The target is a putative 8-oxo-dGTP diphosphatase from Actinomycetes.

Target sequence: MQTNPGCVAVILTSRQEIILQHRDDKPEICWPGYWSLPGGGAEPGETPMDTVLREIKEETGVVPDEIAEVPVTPYEPAKNPPHVFLGSWDGAEQDLVLGEGQALRLFPMSQLPQKMPPHIRHYIDQLIRGVTES

Starting nanobody binder, numbered sequentially along the chain: QVQLQESGGGLVQAGGSLRLSCAKSGRSSSRNTMGWFRQAPGKEREFVAAIIMFVGITNYADSVKGRFTILRDKGMNTAYLQMNSLEPEDTAVYYCAAGPYLSRDPGDFDFWGQGTQVTVSS

Predicted starting complex, target first:
Amino acid sequence: MQTNPGCVAVILTSRQEIILQHRDDKPEICWPGYWSLPGGGAEPGETPMDTVLREIKEETGVVPDEIAEVPVTPYEPAKNPPHVFLGSWDGAEQDLVLGEGQALRLFPMSQLPQKMPPHIRHYIDQLIRGVTES
Amino acid sequence: QVQLQESGGGLVQAGGSLRLSCAKSGRSSSRNTMGWFRQAPGKEREFVAAIIMFVGITNYADSVKGRFTILRDKGMNTAYLQMNSLEPEDTAVYYCAAGPYLSRDPGDFDFWGQGTQVTVSS
């Protein structure tokens, strides 16, 4: 389900890593082959927290230790941003369970992949700019 | 509303140590970062350190690396600044701040304490 807005999660480890999902190469989806955040659209009756927790679990197998919604500025002024969540999880890459896409990886926060949707990079940079630019 | 209460400031001789505390109270669902800034007379407020409270990721100003440590309480309502090897140049009013992002920019912090004076004598 394409939503705008939907929910996405920036999930960090204490080792300064972030969970990213390698999207399928299918031409019918948005941003094929790019690395993005876990997330998705609401189902009937869900709050944004319900949505993000369900999507994280389905796509990565992760139940975050802590999670909270954070404010973001829109990437494009005329569009509502998704609900963005900041969370923590201290598992290893081997503990991730691939539910969608080609792959799941833990990336160092200082070495994000080049192929990332610009709006997704915008939200990540906003939350952890001090790490990504130093 | 978030309220911040600093304590622990004072007078110390060069080479000495102090620990500052900042207790956060009030309702906050999105203010996950706590930080310390300082302002010396005639200077602009400058970044010292910040920590994301629920994951423990930290960032430090170059001038304090290796000497200062930002720490958090298990309850995640109190941040500490352990200041070792203090120099006269560390003399300033130290401010606790809270905001949603791990940032060095004071404009990214929504709540501020009243400040606590640290004076390092030679």

Every structure and binding outcome here is a computational prediction, and none comes from an assay.

## Design 1: I52F

Problem. The binder's I52, in CDR2, grazes target L12 and L86. Is I52F harmful or helpful?

Solution. Very harmful to predicted binding. The model cannot place this variant reliably on the target, which suggests that an aromatic ring does not fit here. The starting design remains the running best.

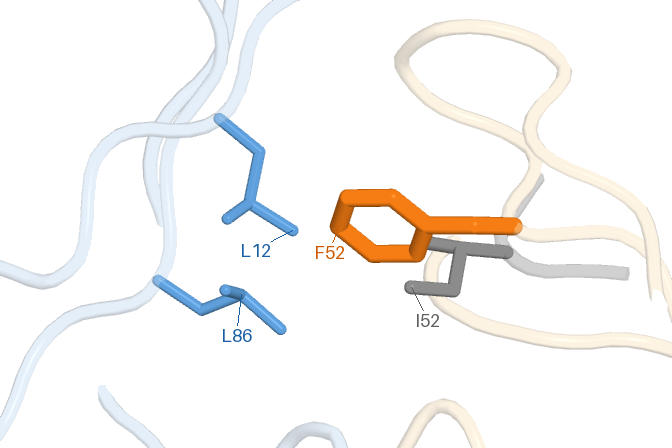
I52F beside target L12 and L86, with the old side chain gray, the new one orange and target residues blue. The close-ups each come from a single predicted structure, whose polar contacts are dashed; some don't hold up in repeat predictions, and the text doesn't count them.

## Design 2: S30N and F54N

Problem. The binder's S30, in CDR1, brushes target E69, V70 and P71, while its F54, in CDR2, rests on target strand residues E66, L86, G87 and S88. Is it true that S30N with F54N would leave binding unaffected?

Solution. No, predicted binding drops sharply. N30 slips away from target V70, and N54 packs only against target E66, with a backbone hydrogen bond to S88. Binder V55 leaves target T13, and binder L102 loses its backbone bond to target G130. A small polar residue probably covers the strands poorly, though neither change is tested alone.

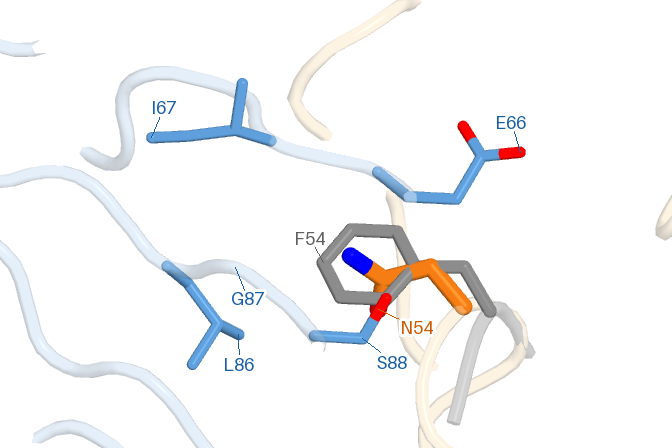
F54N with target E66, I67, L86, G87 and S88.

## Design 3: S29F and I52L

Problem. The binder's S29, in CDR1, lightly touches target A68 and E69, as its I52 does target L12 and L86. In the model, does S29F with I52L tighten or loosen the complex?

Solution. It loosens the modelled complex. L52 settles against target L86 but leaves L12, and F29 only skims target A68. The new ring may gain little burial, but either change could be responsible.

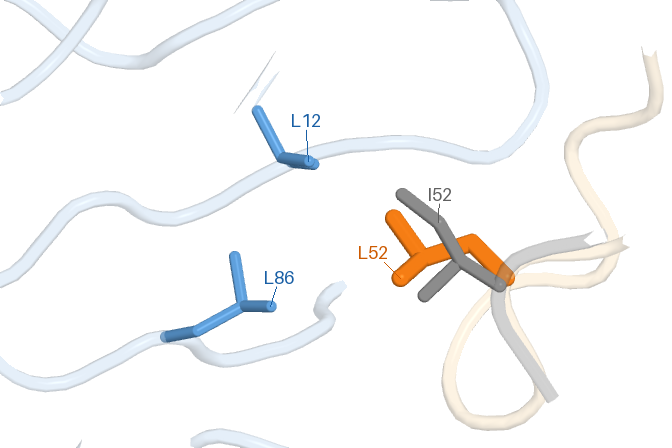
I52L beside target L12 and L86.

## Design 4: S30R and F54Y

Problem. The binder's S30 just reaches target E69 to P71, and its F54 covers target E66 and L86 to S88. Evaluate the effect of S30R with F54Y on affinity.

Solution. Predicted affinity decreases greatly. No dependable arrangement of the complex emerges, so contacts cannot show whether the added charge or the added hydroxyl matters more.

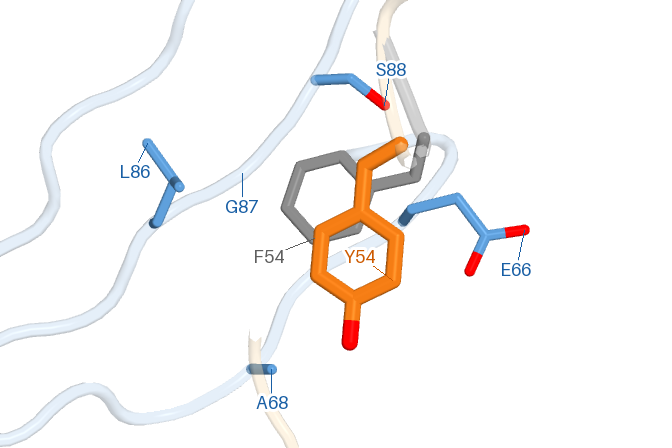
F54Y laid onto the earlier design's pose, with target E66, A68, L86, G87 and S88.

## Design 5: F54Y

Problem. F54Y alone adds a hydroxyl to the binder ring lying on target E66 and L86 to S88. Is this variant predicted to improve on the running best?

Solution. No, it is predicted to be a large step backward, again with uncertain placement. The hydroxyl is enough without S30R, perhaps because it crowds the strands or is buried without a hydrogen-bond partner.

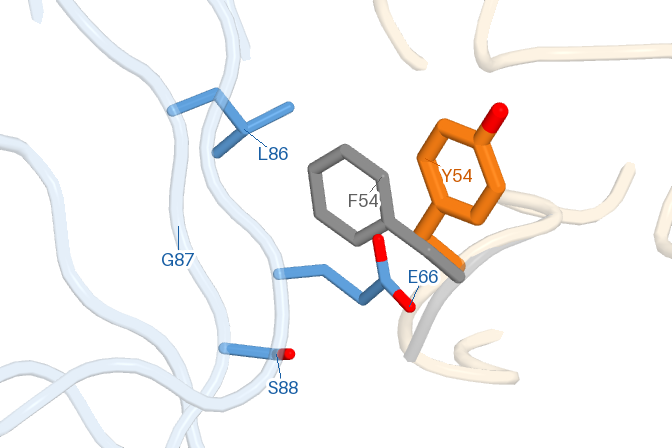
F54Y superimposed on the earlier design's pose, with target E66, L86, G87 and S88.

## Design 6: Y101F and L102R

Problem. In CDR3, binder Y101 hydrogen-bonds to target Q126 and the P71 backbone, and leans on the target helix at Q126 and L127. Binder L102 bonds backbone to backbone with target L127 and G130. What is the net effect of Y101F with L102R?

Solution. A large net loss in predicted binding, with no trustworthy pose. Phenylalanine lacks the hydrogen-bonding hydroxyl, and arginine brings a charge close to the helix. Either could unsettle the loop.

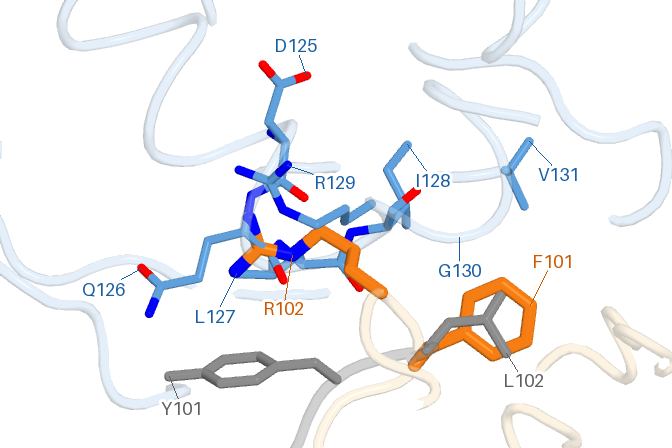
Y101F and L102R laid onto the earlier design's pose, with target D125 through V131.

## Design 7: S29T

Problem. The binder's S29 makes glancing contact with target A68 and E69. Is S29T harmful or helpful?

Solution. Harmful, the prediction indicates. T29 touches the same residues just as lightly, so the contacts do not explain the loss. Threonine's branching may suit the shape of CDR1 less well.

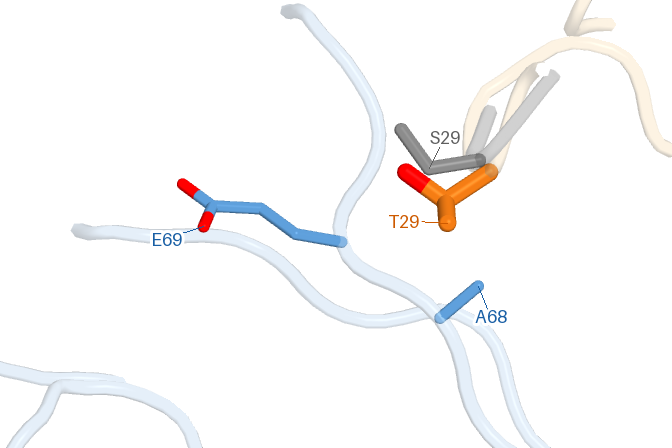
S29T next to target A68 and E69.

## Design 8: R31M and Y101F

Problem. Binder R31, in CDR1, grazes target P71, and binder Y101 hydrogen-bonds to target P71 and Q126. Would R31M with Y101F leave binding unaffected?

Solution. No, computed binding falls steeply. M31 has no lasting contact, and binder V55 leaves target T13. F101 still lies against target Q126 and L127, but without the hydrogen bonds. This points to a role for the tyrosine hydroxyl, although R31M may contribute.

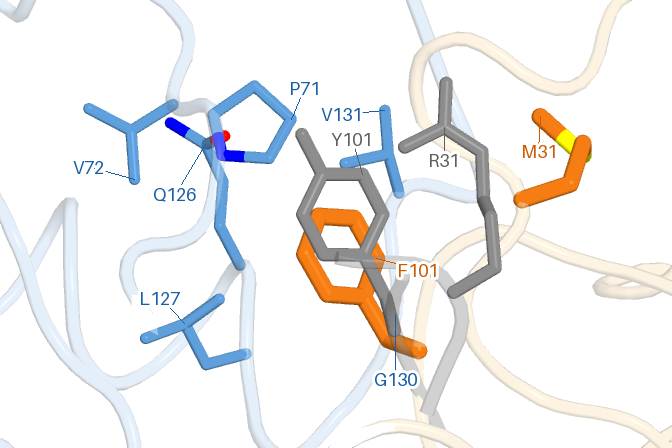
R31M and Y101F with target residues including P71, Q126 and L127.

## Design 9: S29D

Problem. The binder's S29 sits at the fringe of the interface, brushing target A68 and E69. Does S29D tighten or loosen the modelled complex?

Solution. It loosens the modelled complex, so the starting design is still the running best. D29 makes no consistent target contact. Repulsion from target E69 is plausible, but neutral threonine also loses, so the loop may simply prefer a small serine.

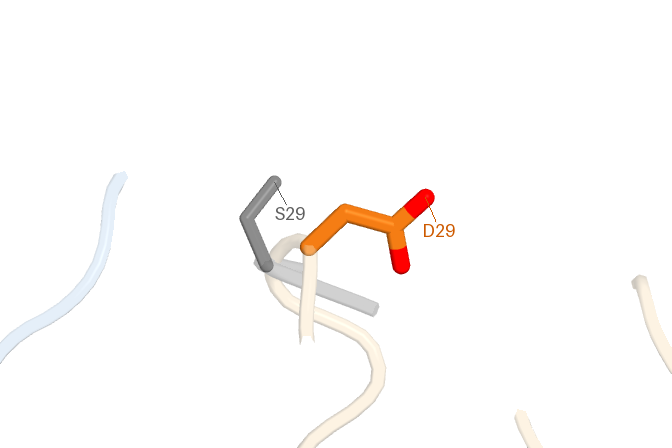
S29D, with no target residue close enough to be drawn.

## Design 10: F54M and N59L

Problem. In CDR2, binder F54 covers target E66 and L86 to S88, while binder N59 just reaches target G130. Evaluate the effect of F54M with N59L on affinity.

Solution. Predicted affinity increases, and this design becomes the running best. M54 keeps the ring's partners and adds target I67, while L59 presses against target G130. Target R129 gains a backbone bond with binder L102 and packing from binder D108, though binder Y101 loses its bond to target Q126. Flexible methionine may follow the strands more closely, and leucine may cover the helix better, but their contributions cannot be separated.

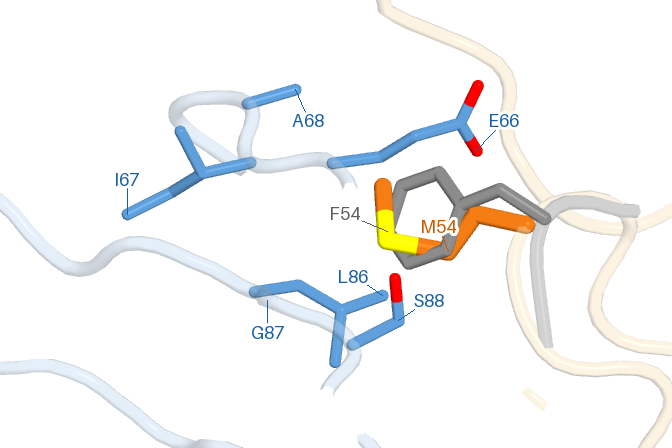
F54M with target E66, I67, A68, L86, G87 and S88.

## Design 11: R31D

Problem. In the running best, the binder's CDR1 residue R31 has no stable contact with the target. Is R31D predicted to be an improvement?

Solution. Yes, a predicted improvement, and the change is carried forward. D31 makes no stable contact either, but binder Y101 regains its hydrogen bond to target Q126. The benefit is presumably indirect, perhaps through the charge reversal shifting neighboring loops.

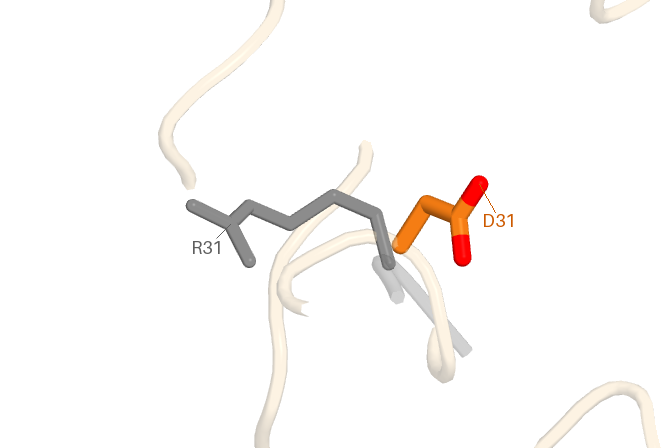
R31D, with no target residue near enough to show.

## Design 12: I57F

Problem. The binder's I57, in CDR2, nestles against target L12, Q16 and M109. What is the net effect of I57F on binding?

Solution. A large net loss in predicted binding. F57 keeps those partners and adds target S14, but binder N32 loses its packing with target L86, as does binder V55 with target T13. The bulkier ring seems to gain its contact by displacing its neighbors.

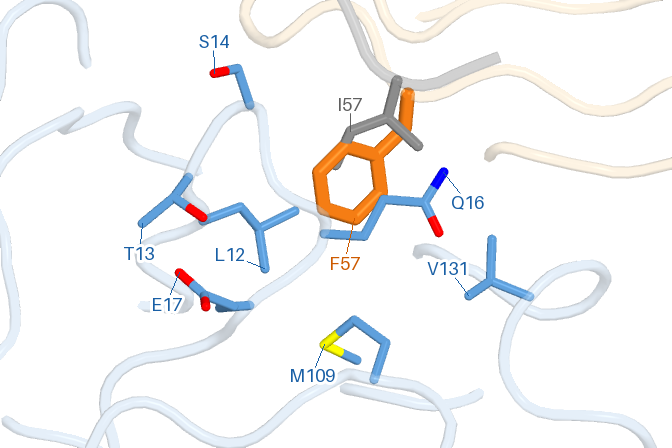
I57F with target residues including L12, T13, S14, Q16 and M109.

## Design 13: M54F and I57L

Problem. Binder M54 spans target E66, I67 and L86 to S88, and binder I57 meets target L12, Q16 and M109. Is M54F with I57L harmful or helpful?

Solution. Strongly harmful, according to the model. F54 gives up target I67, and L57 gives up target L12. Binder N32 also leaves target L86, and binder V55 leaves target L12 and T13. Both changes keep the side chains hydrophobic, so shape probably matters, though the cost of each is unknown.

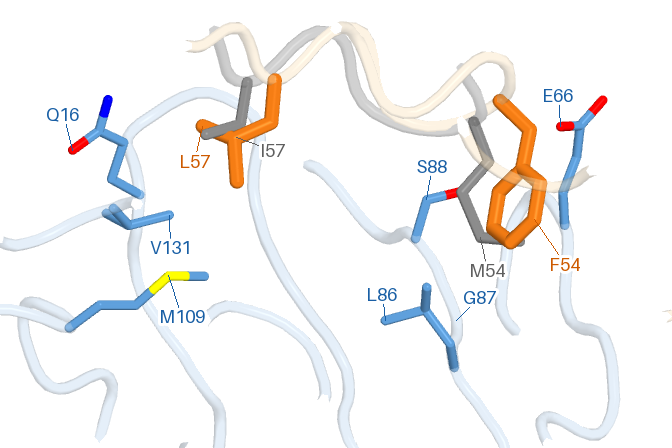
M54F and I57L with target residues including Q16, E66, L86, S88 and M109.

## Design 14: T33V and R104S

Problem. Binder T33, in CDR1, has no persistent target contact, and binder R104, in CDR3, skims target G130 and S134. Is it true that T33V with R104S would leave binding unaffected?

Solution. No, predicted binding rises, and both changes join the running best. Neither new residue holds a target contact, and the salt bridge from binder K74 to target E66 disappears, so the contacts leave the gain unexplained. An effect on the binder's own loops is possible.

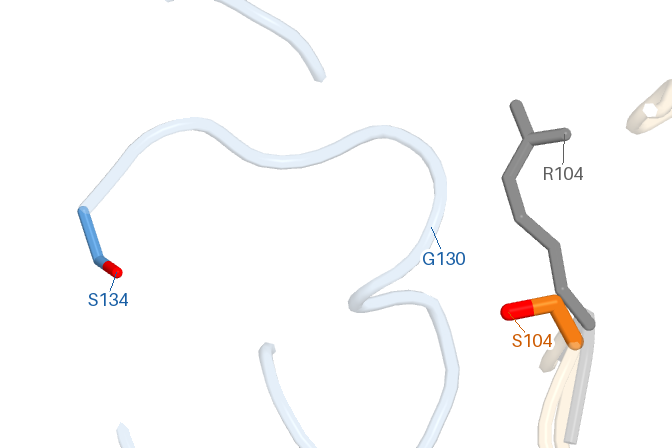
R104S near target G130 and S134.

## Design 15: L59K and Y101M

Problem. Binder L59 rests on target G130, while binder Y101 hydrogen-bonds to target P71 and Q126 and lies against Q126 and L127. Does L59K with Y101M tighten or loosen the modelled complex?

Solution. It greatly loosens the modelled complex, and neither change is kept. K59 still packs against target G130 and adds a hydrogen bond to its backbone, but M101 only grazes target Q126 and R129. Binder M54 trades target S88 for A68, and binder V55 leaves target T13 and S14. Losing the tyrosine is the likelier cause, though it is not isolated.

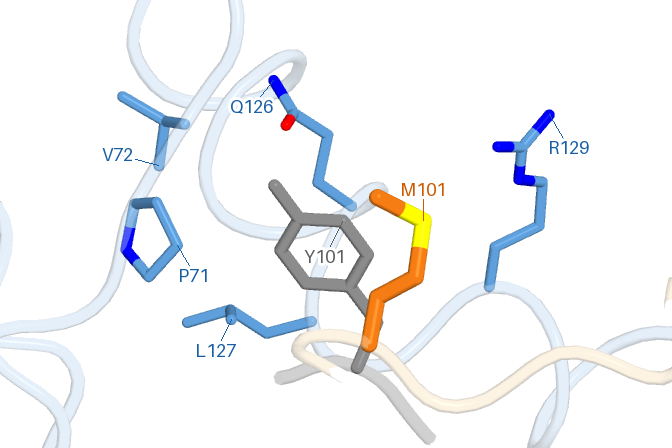
Y101M with target P71, V72, Q126, L127 and R129.

## What this target wants

The overall best is design 14, which carries R31D, T33V, F54M, N59L and R104S. It has a confidently modelled interface and is predicted to bind far better than the starting design.

Final sequence: QVQLQESGGGLVQAGGSLRLSCAKSGRSSSDNVMGWFRQAPGKEREFVAAIIMMVGITLYADSVKGRFTILRDKGMNTAYLQMNSLEPEDTAVYYCAAGPYLSSDPGDFDFWGQGTQVTVSS

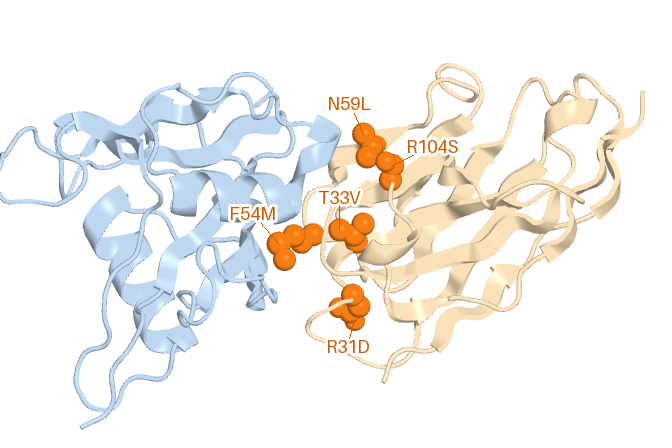
The whole final complex, with the target pale blue, the binder pale orange and side chains that differ from the start as orange spheres.

The predictions favor a closely fitted hydrophobic CDR2. Binder M54 lies across target E66, I67 and L86 to S88, with the binder's framework M76 also against E66. Binder V55 meets target T13, S14 and S88, binder I57 meets target L12, Q16 and M109, and binder L59 covers target G130. Methionine at 54 and leucine at 59 are supported as a pair, and isoleucine remains the choice at 52 and 57.

In CDR3, the predictions favor keeping binder P100 against target P71, and binder L102 bonded to the backbone of target L127. Binder Y101 offers a ring for the target helix and hydrogen bonds for target P71 and Q126. Every design replacing it fares far worse, although each carries a second change.

At the binder's margins, the model prefers S29, D31 and the pairing of V33 with S104, for reasons direct contacts do not reveal. It disfavors phenylalanine at binder positions 52 and 57, tyrosine and possibly asparagine at 54, and threonine or aspartate at 29. Several large predicted losses share the separation of binder V55 from target T13, so a new contact appears worth little if it disturbs the packing already in place.